Interviewer: The target is a DUF2383 domain-containing protein from Flavobacterium, and the site mixes greasy side chains with charged ones across helices and loops. How does a 65-residue minibinder cover the former without stranding the latter away from water?

The target sequence is: MKTIEKTLNDQLDVLLDLILENYEGFQNAIKFASDDNLKIYFEKKSQESKEFATELIGEFEFLGILDEDESLLDYVKRAWTSIKWVFSACDDEKIINEIMTAEQELIEKYNAILQLQLRPSTRTLLTLQKECIESNLIYTKQLIRLPKLG

The starting binder is: SSEAEIIRALTLIEFALDKGMSDANLMKVYDLVKALTKDEREEVRERAQKLFEEVAEEVKERQNQ

Computed backbone of the complex, before any changes:
Amino acid sequence: MKTIEKTLNDQLDVLLDLILENYEGFQNAIKFASDDNLKIYFEKKSQESKEFATELIGEFEFLGILDEDESLLDYVKRAWTSIKWVFSACDDEKIINEIMTAEQELIEKYNAILQLQLRPSTRTLLTLQKECIESNLIYTKQLIRLPKLG
Amino acid sequence: SSEAEIIRALTLIEFALDKGMSDANLMKVYDLVKALTKDEREEVRERAQKLFEEVAEEVKERQNQ
């Protein structure tokens, strides 16, 4: 399972888990948000997370995450993430704050991986994904009119 | 085995399907997702049913080559 690039593969596994957690978080946030504009925004963020995960899954296949002998069933059964997103009875501000925290953690993970020695294609992919999330995080802060939005 | 873990696994399968799967992995996923459409937990059944429609369509498309 783990090979000569085990540190990079471990980091990419964690990144994929975080993206999947954010996807599920956006899906759950759509259910519990009260503001229709927030629901629309969270749908867009959910679609973005799916796209990033799909692209990263392609890199995992290229990097050997689904080893030829490892059963897909075994991989799927080994839960990747803990439950992080419980929004029952949350107001919209609390939902947005939890999402901003998760996106900040995701950006930090991208930055940590980008400090490693990467193939140019992998570095380009991760840089573009991170920059998109960073740009959207600024927009997310504006949706709740945080005091420090300028 | 928790409901949340199964839901996340179904999400991973959905995204892997969108990226592209080998025929062998597609058939493994087909069997797994089909079984989950009969799961006793309603959320699992509903998510598995939606995913199974996509998986079954992909199998049909590969058979129509």

Designer: Every structure and every effect on binding here is computed by a model, not measured. Each design makes substitutions in the parent sequence, meaning the best binder so far. The starting binder has no reliably predicted placement on the target.

Interviewer: What does A4S/K19N, in the binder's first helix, do?

Designer: Neither old residue has a dependable contact. The design comes out about level in the prediction, with its placement still uncertain, so the parent sequence stays.

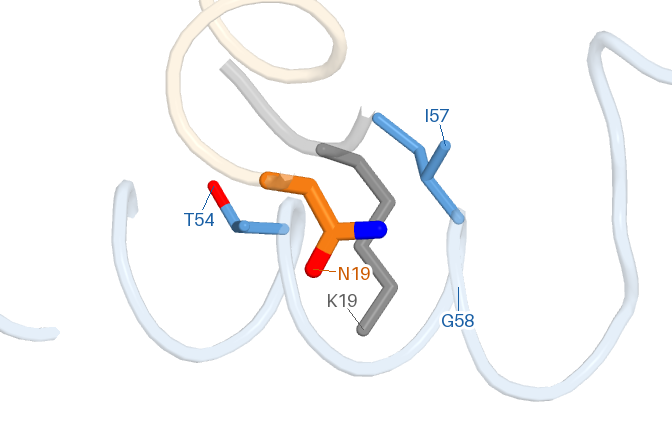
K19N near target T54, I57 and G58, with the old side chain gray, the new one orange and target residues blue. In every panel, a dashed line is a polar contact in that particular model; only those that persist from model to model count as bonds in the text.

Interviewer: And I13T/R47H, in the first and third helices?

Designer: Neither I13 nor R47 has a known partner. This design is less likely to bind, by the model. Threonine suits a helix less than isoleucine does, but there are no trustworthy contacts to explain the decline.

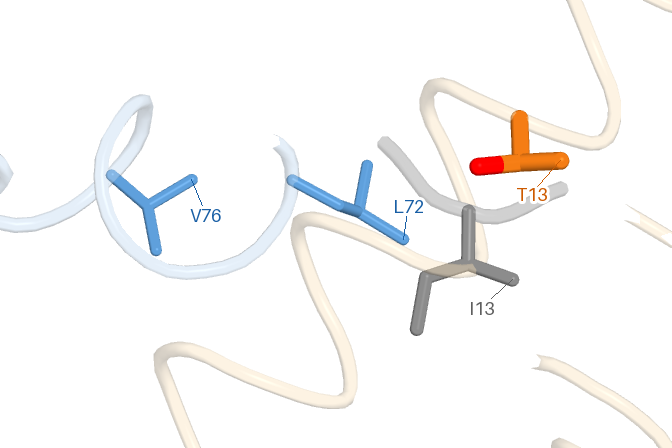
I13T near target L72 and V76.

Interviewer: What about I7L/R8E?

Designer: These first-helix neighbours also lack defined contacts. The design comes out behind in the prediction and remains unplaced. Turning a positive charge negative may be unhelpful near an acid-rich site.

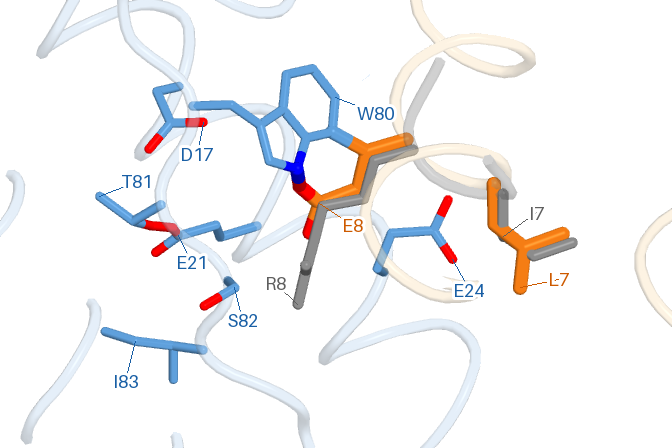
I7L/R8E near target D17, E21, E24 and W80.

Interviewer: How does E14T/K19M fare?

Designer: It removes two first-helix charges with no established partners. By the model, it is less likely to bind. No clear docking emerges, so the cause stays open.

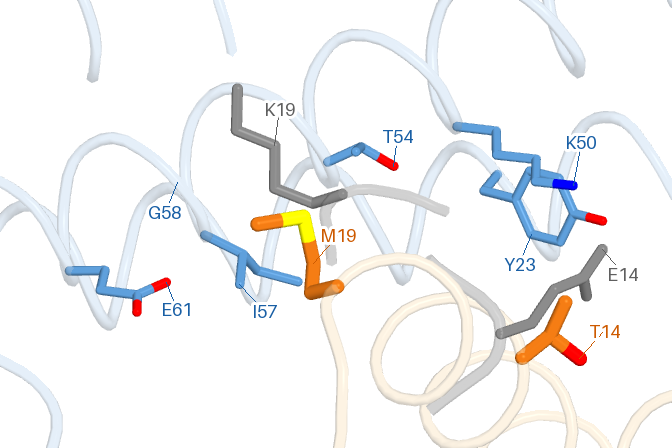
E14T/K19M near target Y23, K50, T54 and I57.

Interviewer: And A4M/F15E?

Designer: Neither A4 nor F15 can be assigned a contact. The prediction puts this design behind, again without a firm placement. Exchanging an aromatic ring for an acid could remove useful hydrophobic surface.

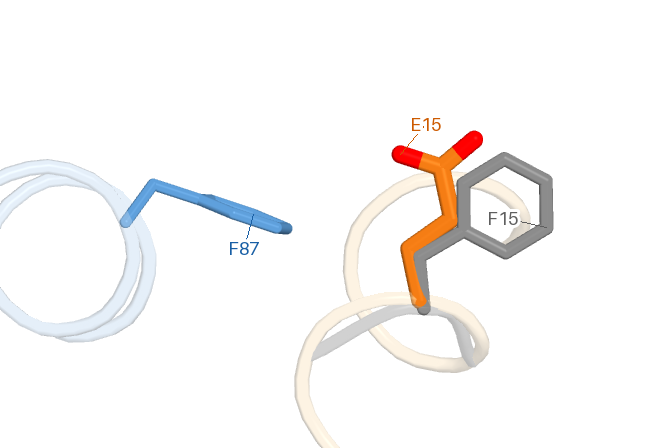
F15E near target F87, with the old binder overlaid on the new pose.

Interviewer: What happens with L12G/D18N?

Designer: What these first-helix residues touch is unknown. The design is less likely to bind, by the model, and its position stays unresolved. Glycine offers no side chain and loosens helices, which may contribute.

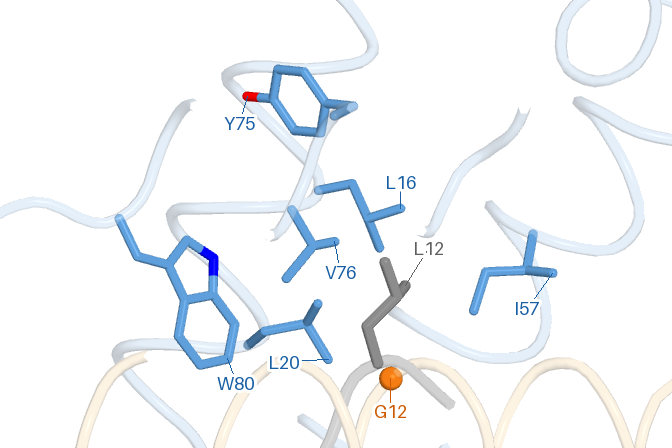
L12G near target L16, L20, V76 and W80.

Interviewer: And E14N/K19Y?

Designer: An amide and a ring replace two charged residues without known contacts. The prediction is essentially unchanged and the docking still doubtful, so the starting binder remains the parent sequence.

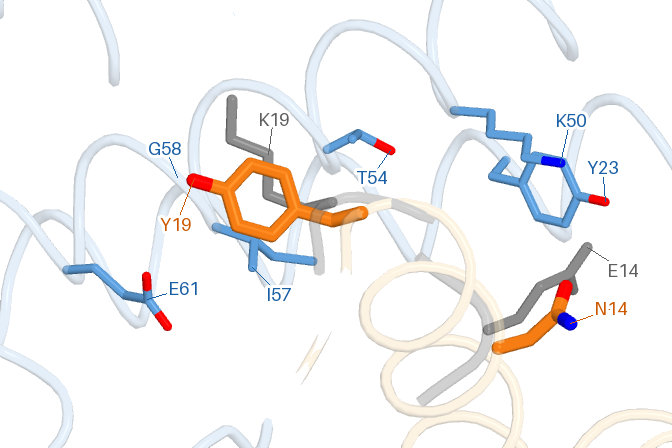
E14N/K19Y near target Y23, K50, T54 and I57.

Interviewer: What about K19A/N25H?

Designer: K19 in the first helix and N25 in the second have no settled partners. This design comes out far ahead in the prediction and becomes the parent sequence. It now has a defined placement: A19 rests against target T54 and I57, and H25 against the target's loop residue L66. Those uncharged contacts may help seat both helices, though neither substitution can be credited alone.

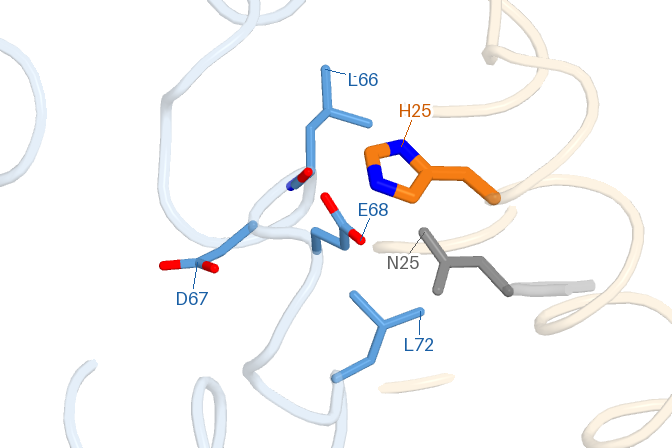
N25H near target L66, D67, E68 and L72.

Interviewer: What does A9G/E14R do to that?

Designer: In the first helix, A9 grazes target L72, L73 and V76, while E14 forms a salt bridge with target K50. The design is far less likely to bind, by the model. The defined placement disappears. Arginine probably repels the lysine that glutamate attracts, and glycine may weaken the helix.

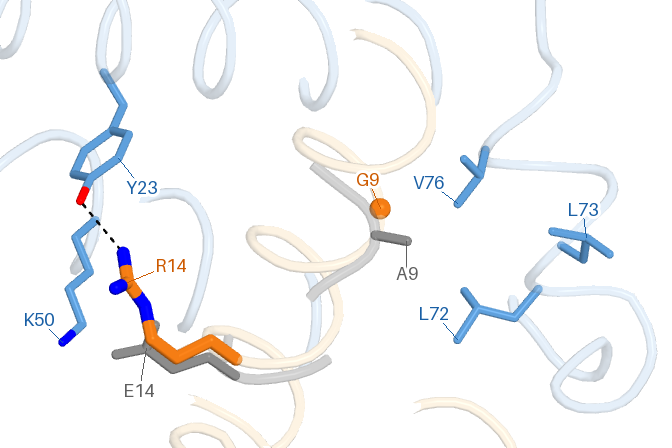
A9G/E14R near target K50, L72, L73 and V76.

Interviewer: And E5Q/L32D?

Designer: E5, early in the first helix, lies against target K77; L32, in the second, has no lasting target contact. The design comes out ahead in the prediction, and both substitutions carry forward. Q5 hydrogen-bonds to the backbone of target K77 and W80, while D32 hydrogen-bonds to target S71 and touches L73. Binder L12 also reaches target F62. Glutamine can donate hydrogen bonds, which glutamate cannot, and aspartate can accept one from serine, so both may help fix the binder in place.

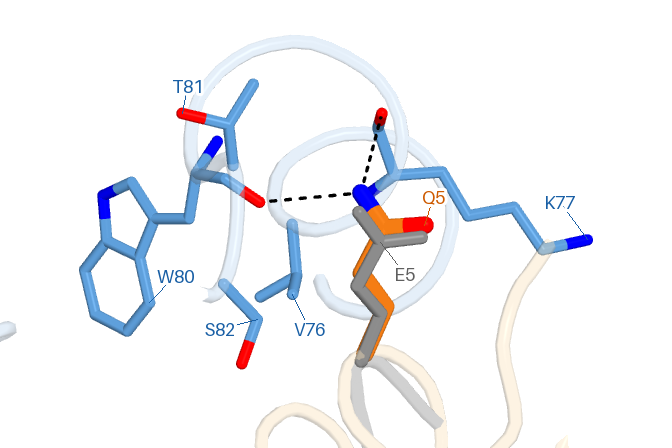
E5Q near target K77 and W80, with the old binder overlaid on the new pose.

Interviewer: How about R8L/F15T?

Designer: R8 forms salt bridges with target D17 and E24 and lies against L20, E21 and W80. F15 covers target L20, Y23, K50 and A53. The design is about as likely to bind, by the model, so the parent sequence stays. The binder shifts: L8 meets target Y23, K50 and W80, T15 meets T54 and I57, and Q5 trades its backbone bonds for one to target E24. The new arrangement apparently offsets what is lost.

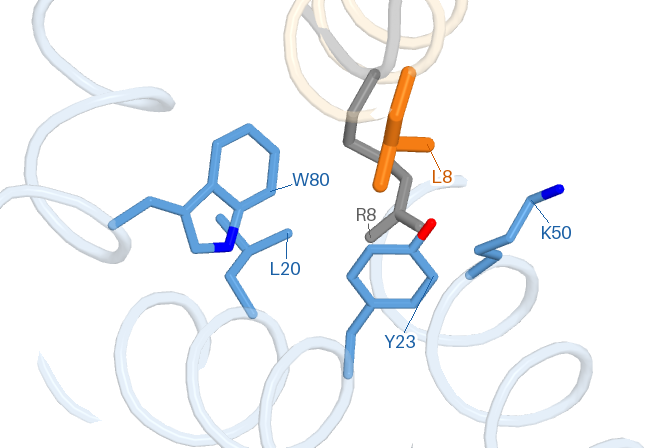
R8L near target L20, Y23, K50 and W80, with the old binder overlaid on the new pose.

Interviewer: And F15L/G20D?

Designer: F15 has those same four partners, and G20, in the loop after the first helix, just brushes target L63. The prediction puts this design far behind. L15 keeps only target K50, D20 finds no stable partner, and Q5 loses its backbone bonds. Reduced packing may matter, as may replacing a glycine that lets the loop turn tightly.

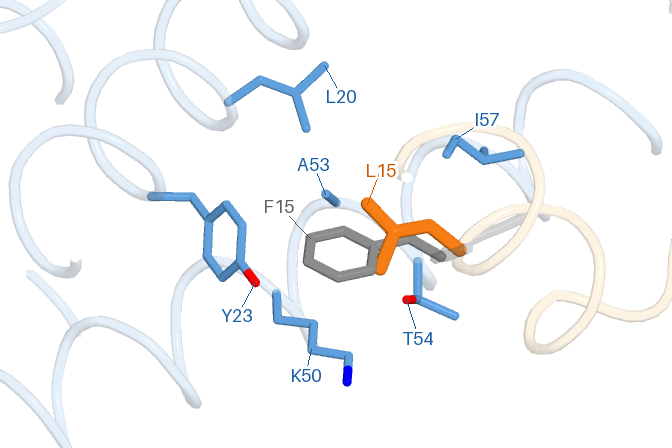
F15L near target L20, Y23, K50 and A53.

Interviewer: What about Q5L/A16Y?

Designer: Q5 bonds to the backbone of target K77 and W80, and A16 sits against target I57 and L63. By the model, the design is far less likely to bind. L5 touches target W80, but its side chain cannot hydrogen-bond. Y16 reaches target I57, L66 and L72, while binder M21 and H25 lose target L63. The large ring may wedge that end of the interface apart.

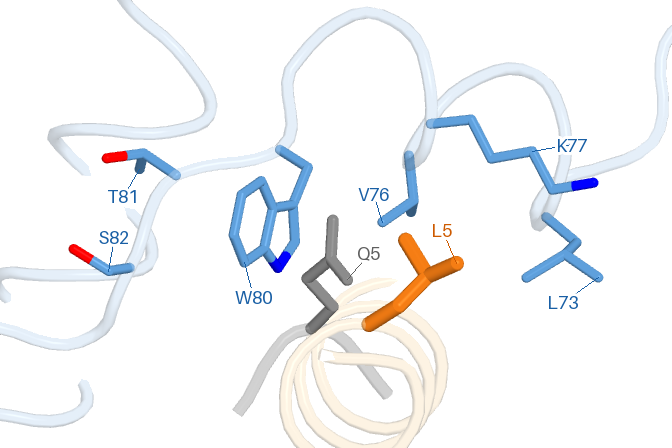
Q5L near target K77, W80 and S82.

Interviewer: And D18E/A19Y, at the end of the first helix?

Designer: D18 pairs with target K50, and A19 touches target I57. The design comes out ahead in the prediction and becomes the parent sequence. E18 keeps the salt bridge, and Y19 spreads over target T54, I57, G58 and L63. Glutamate's longer reach and greater helix preference may help, as may the ring's coverage.

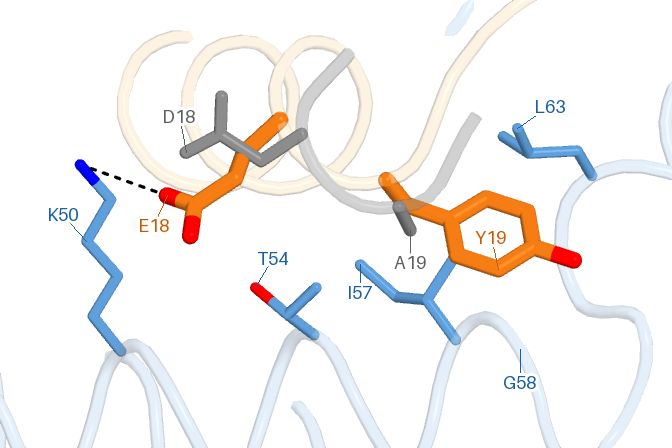
D18E/A19Y near target K50, T54, I57, G58 and L63.

Interviewer: What does Y19A/V29S do?

Designer: Y19 has that broad footprint, while V29, in the second helix, makes no persistent target contact. The design is more likely to bind, by the model, and is the new parent sequence. A19 keeps only target I57, and S29 skims target L72. Elsewhere, binder E3 gains a salt bridge with target K84, and R8 adds target V76 and S82. A small reseating may be responsible; the tyrosine is evidently dispensable here.

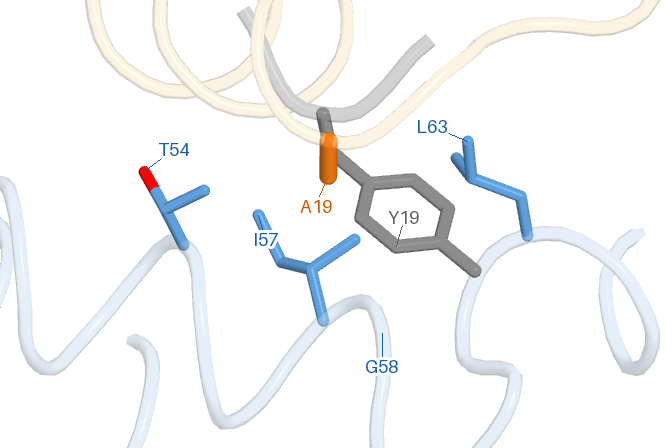
Y19A near target T54, I57, G58 and L63.

Interviewer: And R8M/Q63E?

Designer: R8 now bridges target D17, E21 and E24, bonds to the backbone of I83, and packs against neighbours including W80. Binder Q63, in the third helix, has no regular target partner. The design falls behind in the prediction. M8 retains packing on target L20, E21, V76 and W80, and E63 stays off the interface. Losing the charge pairs is the likely cost in this placement, although the earlier R8L design shifts and holds level without them.

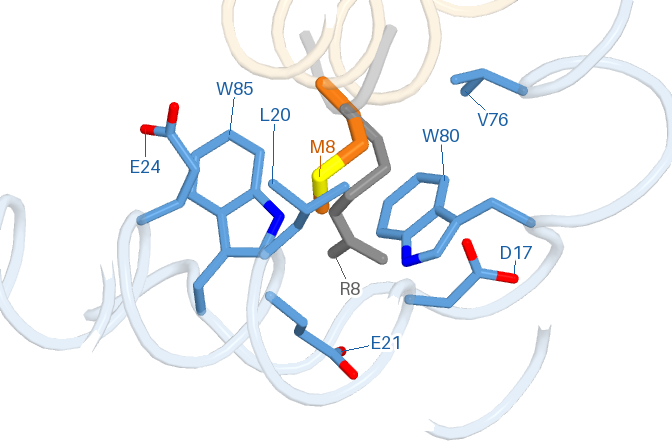
R8M near target D17, E21, E24 and W80.

Interviewer: How does F15I/S29V fare?

Designer: F15 covers target L20, Y23, K50 and A53, and S29 lightly touches target L72. This design is less likely to bind, by the model. I15 leaves target L20 and Y23 for T54 and I57, while V29 touches L72 just as lightly. The ring may fit this placement better, but undoing V29S could also contribute.

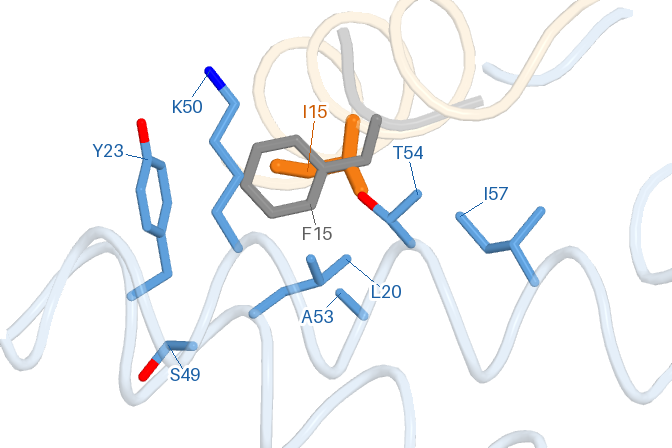
F15I near target L20, Y23, T54 and I57.

Interviewer: And L12A/E18S?

Designer: L12 nestles among target L20, F62, L72 and W80, while E18 bridges target K50 and touches T54. The design comes out behind in the prediction. A12 reaches only target L72, and S18 hardly meets K50 or T54. A hydrophobic gap and a missing salt bridge are both plausible costs.

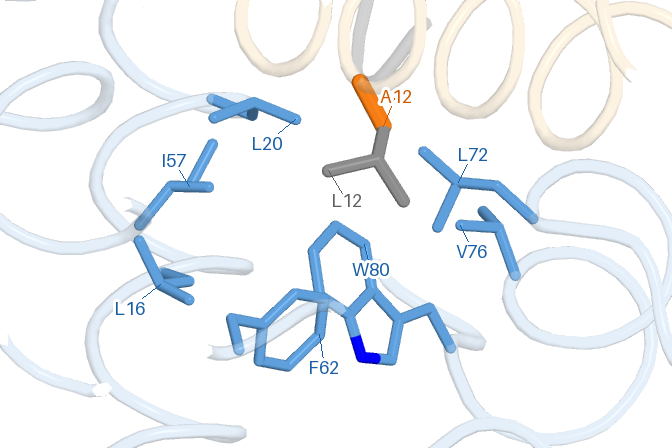
L12A near target L20, F62, L72 and W80.

Interviewer: What about F15Y/G20L?

Designer: F15 again sits on target L20, Y23, K50 and A53, with G20 at the edge of target L63. By the model, the design is far less likely to bind, and it loses any reliable placement. The added hydroxyl may be hard to bury, or leucine may strain the loop. Both designs replacing G20 fare very poorly, but both also change F15.

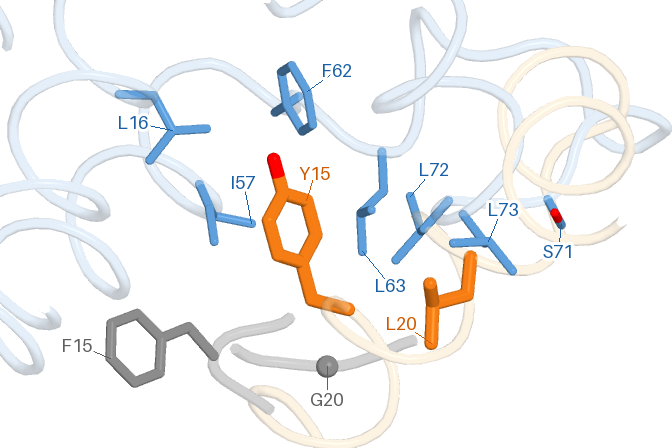
F15Y/G20L with target I57, F62, L63 and L72, the variant overlaid on the earlier design's pose.

Interviewer: Which design is best overall?

Designer: The one reached with Y19A/V29S, which differs from the start by E5Q/D18E/K19A/N25H/V29S/L32D. It comes out far ahead of the start in the prediction, with a confidently modelled interface.

Its sequence is: SSEAQIIRALTLIEFALEAGMSDAHLMKSYDDVKALTKDEREEVRERAQKLFEEVAEEVKERQNQ

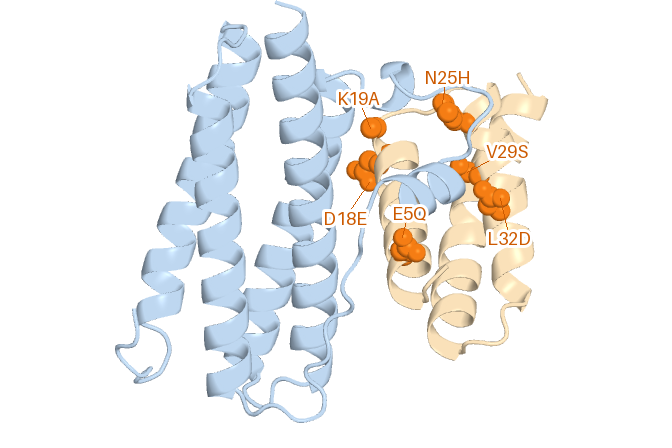
The final complex, with the target pale blue, the binder pale orange and side chains that differ from the start as orange spheres.

Interviewer: So what does this target want from a binder?

Designer: The predictions favor a first helix with a hydrophobic centre: binder L12 against target L20, F62, L72 and W80, and F15 against L20, Y23 and A53. Around it they favor matched charges, with binder R8 facing target D17, E21 and E24, binder E14 and E18 facing target K50, and binder E3 and E43 facing target K84. Binder Q5 supplies hydrogen bonds to the target backbone, and D32 one to target S71. On the binder's second helix, H25 ends up against target E68, while position 19 accepts alanine or tyrosine beside target I57.

They disfavor glycine within the first helix, a positive charge facing target K50, bulk at binder position 16, shrinking L12, and replacing G20. Since every substitution comes paired with another, these are inferred preferences, and whether any design really binds is unknown.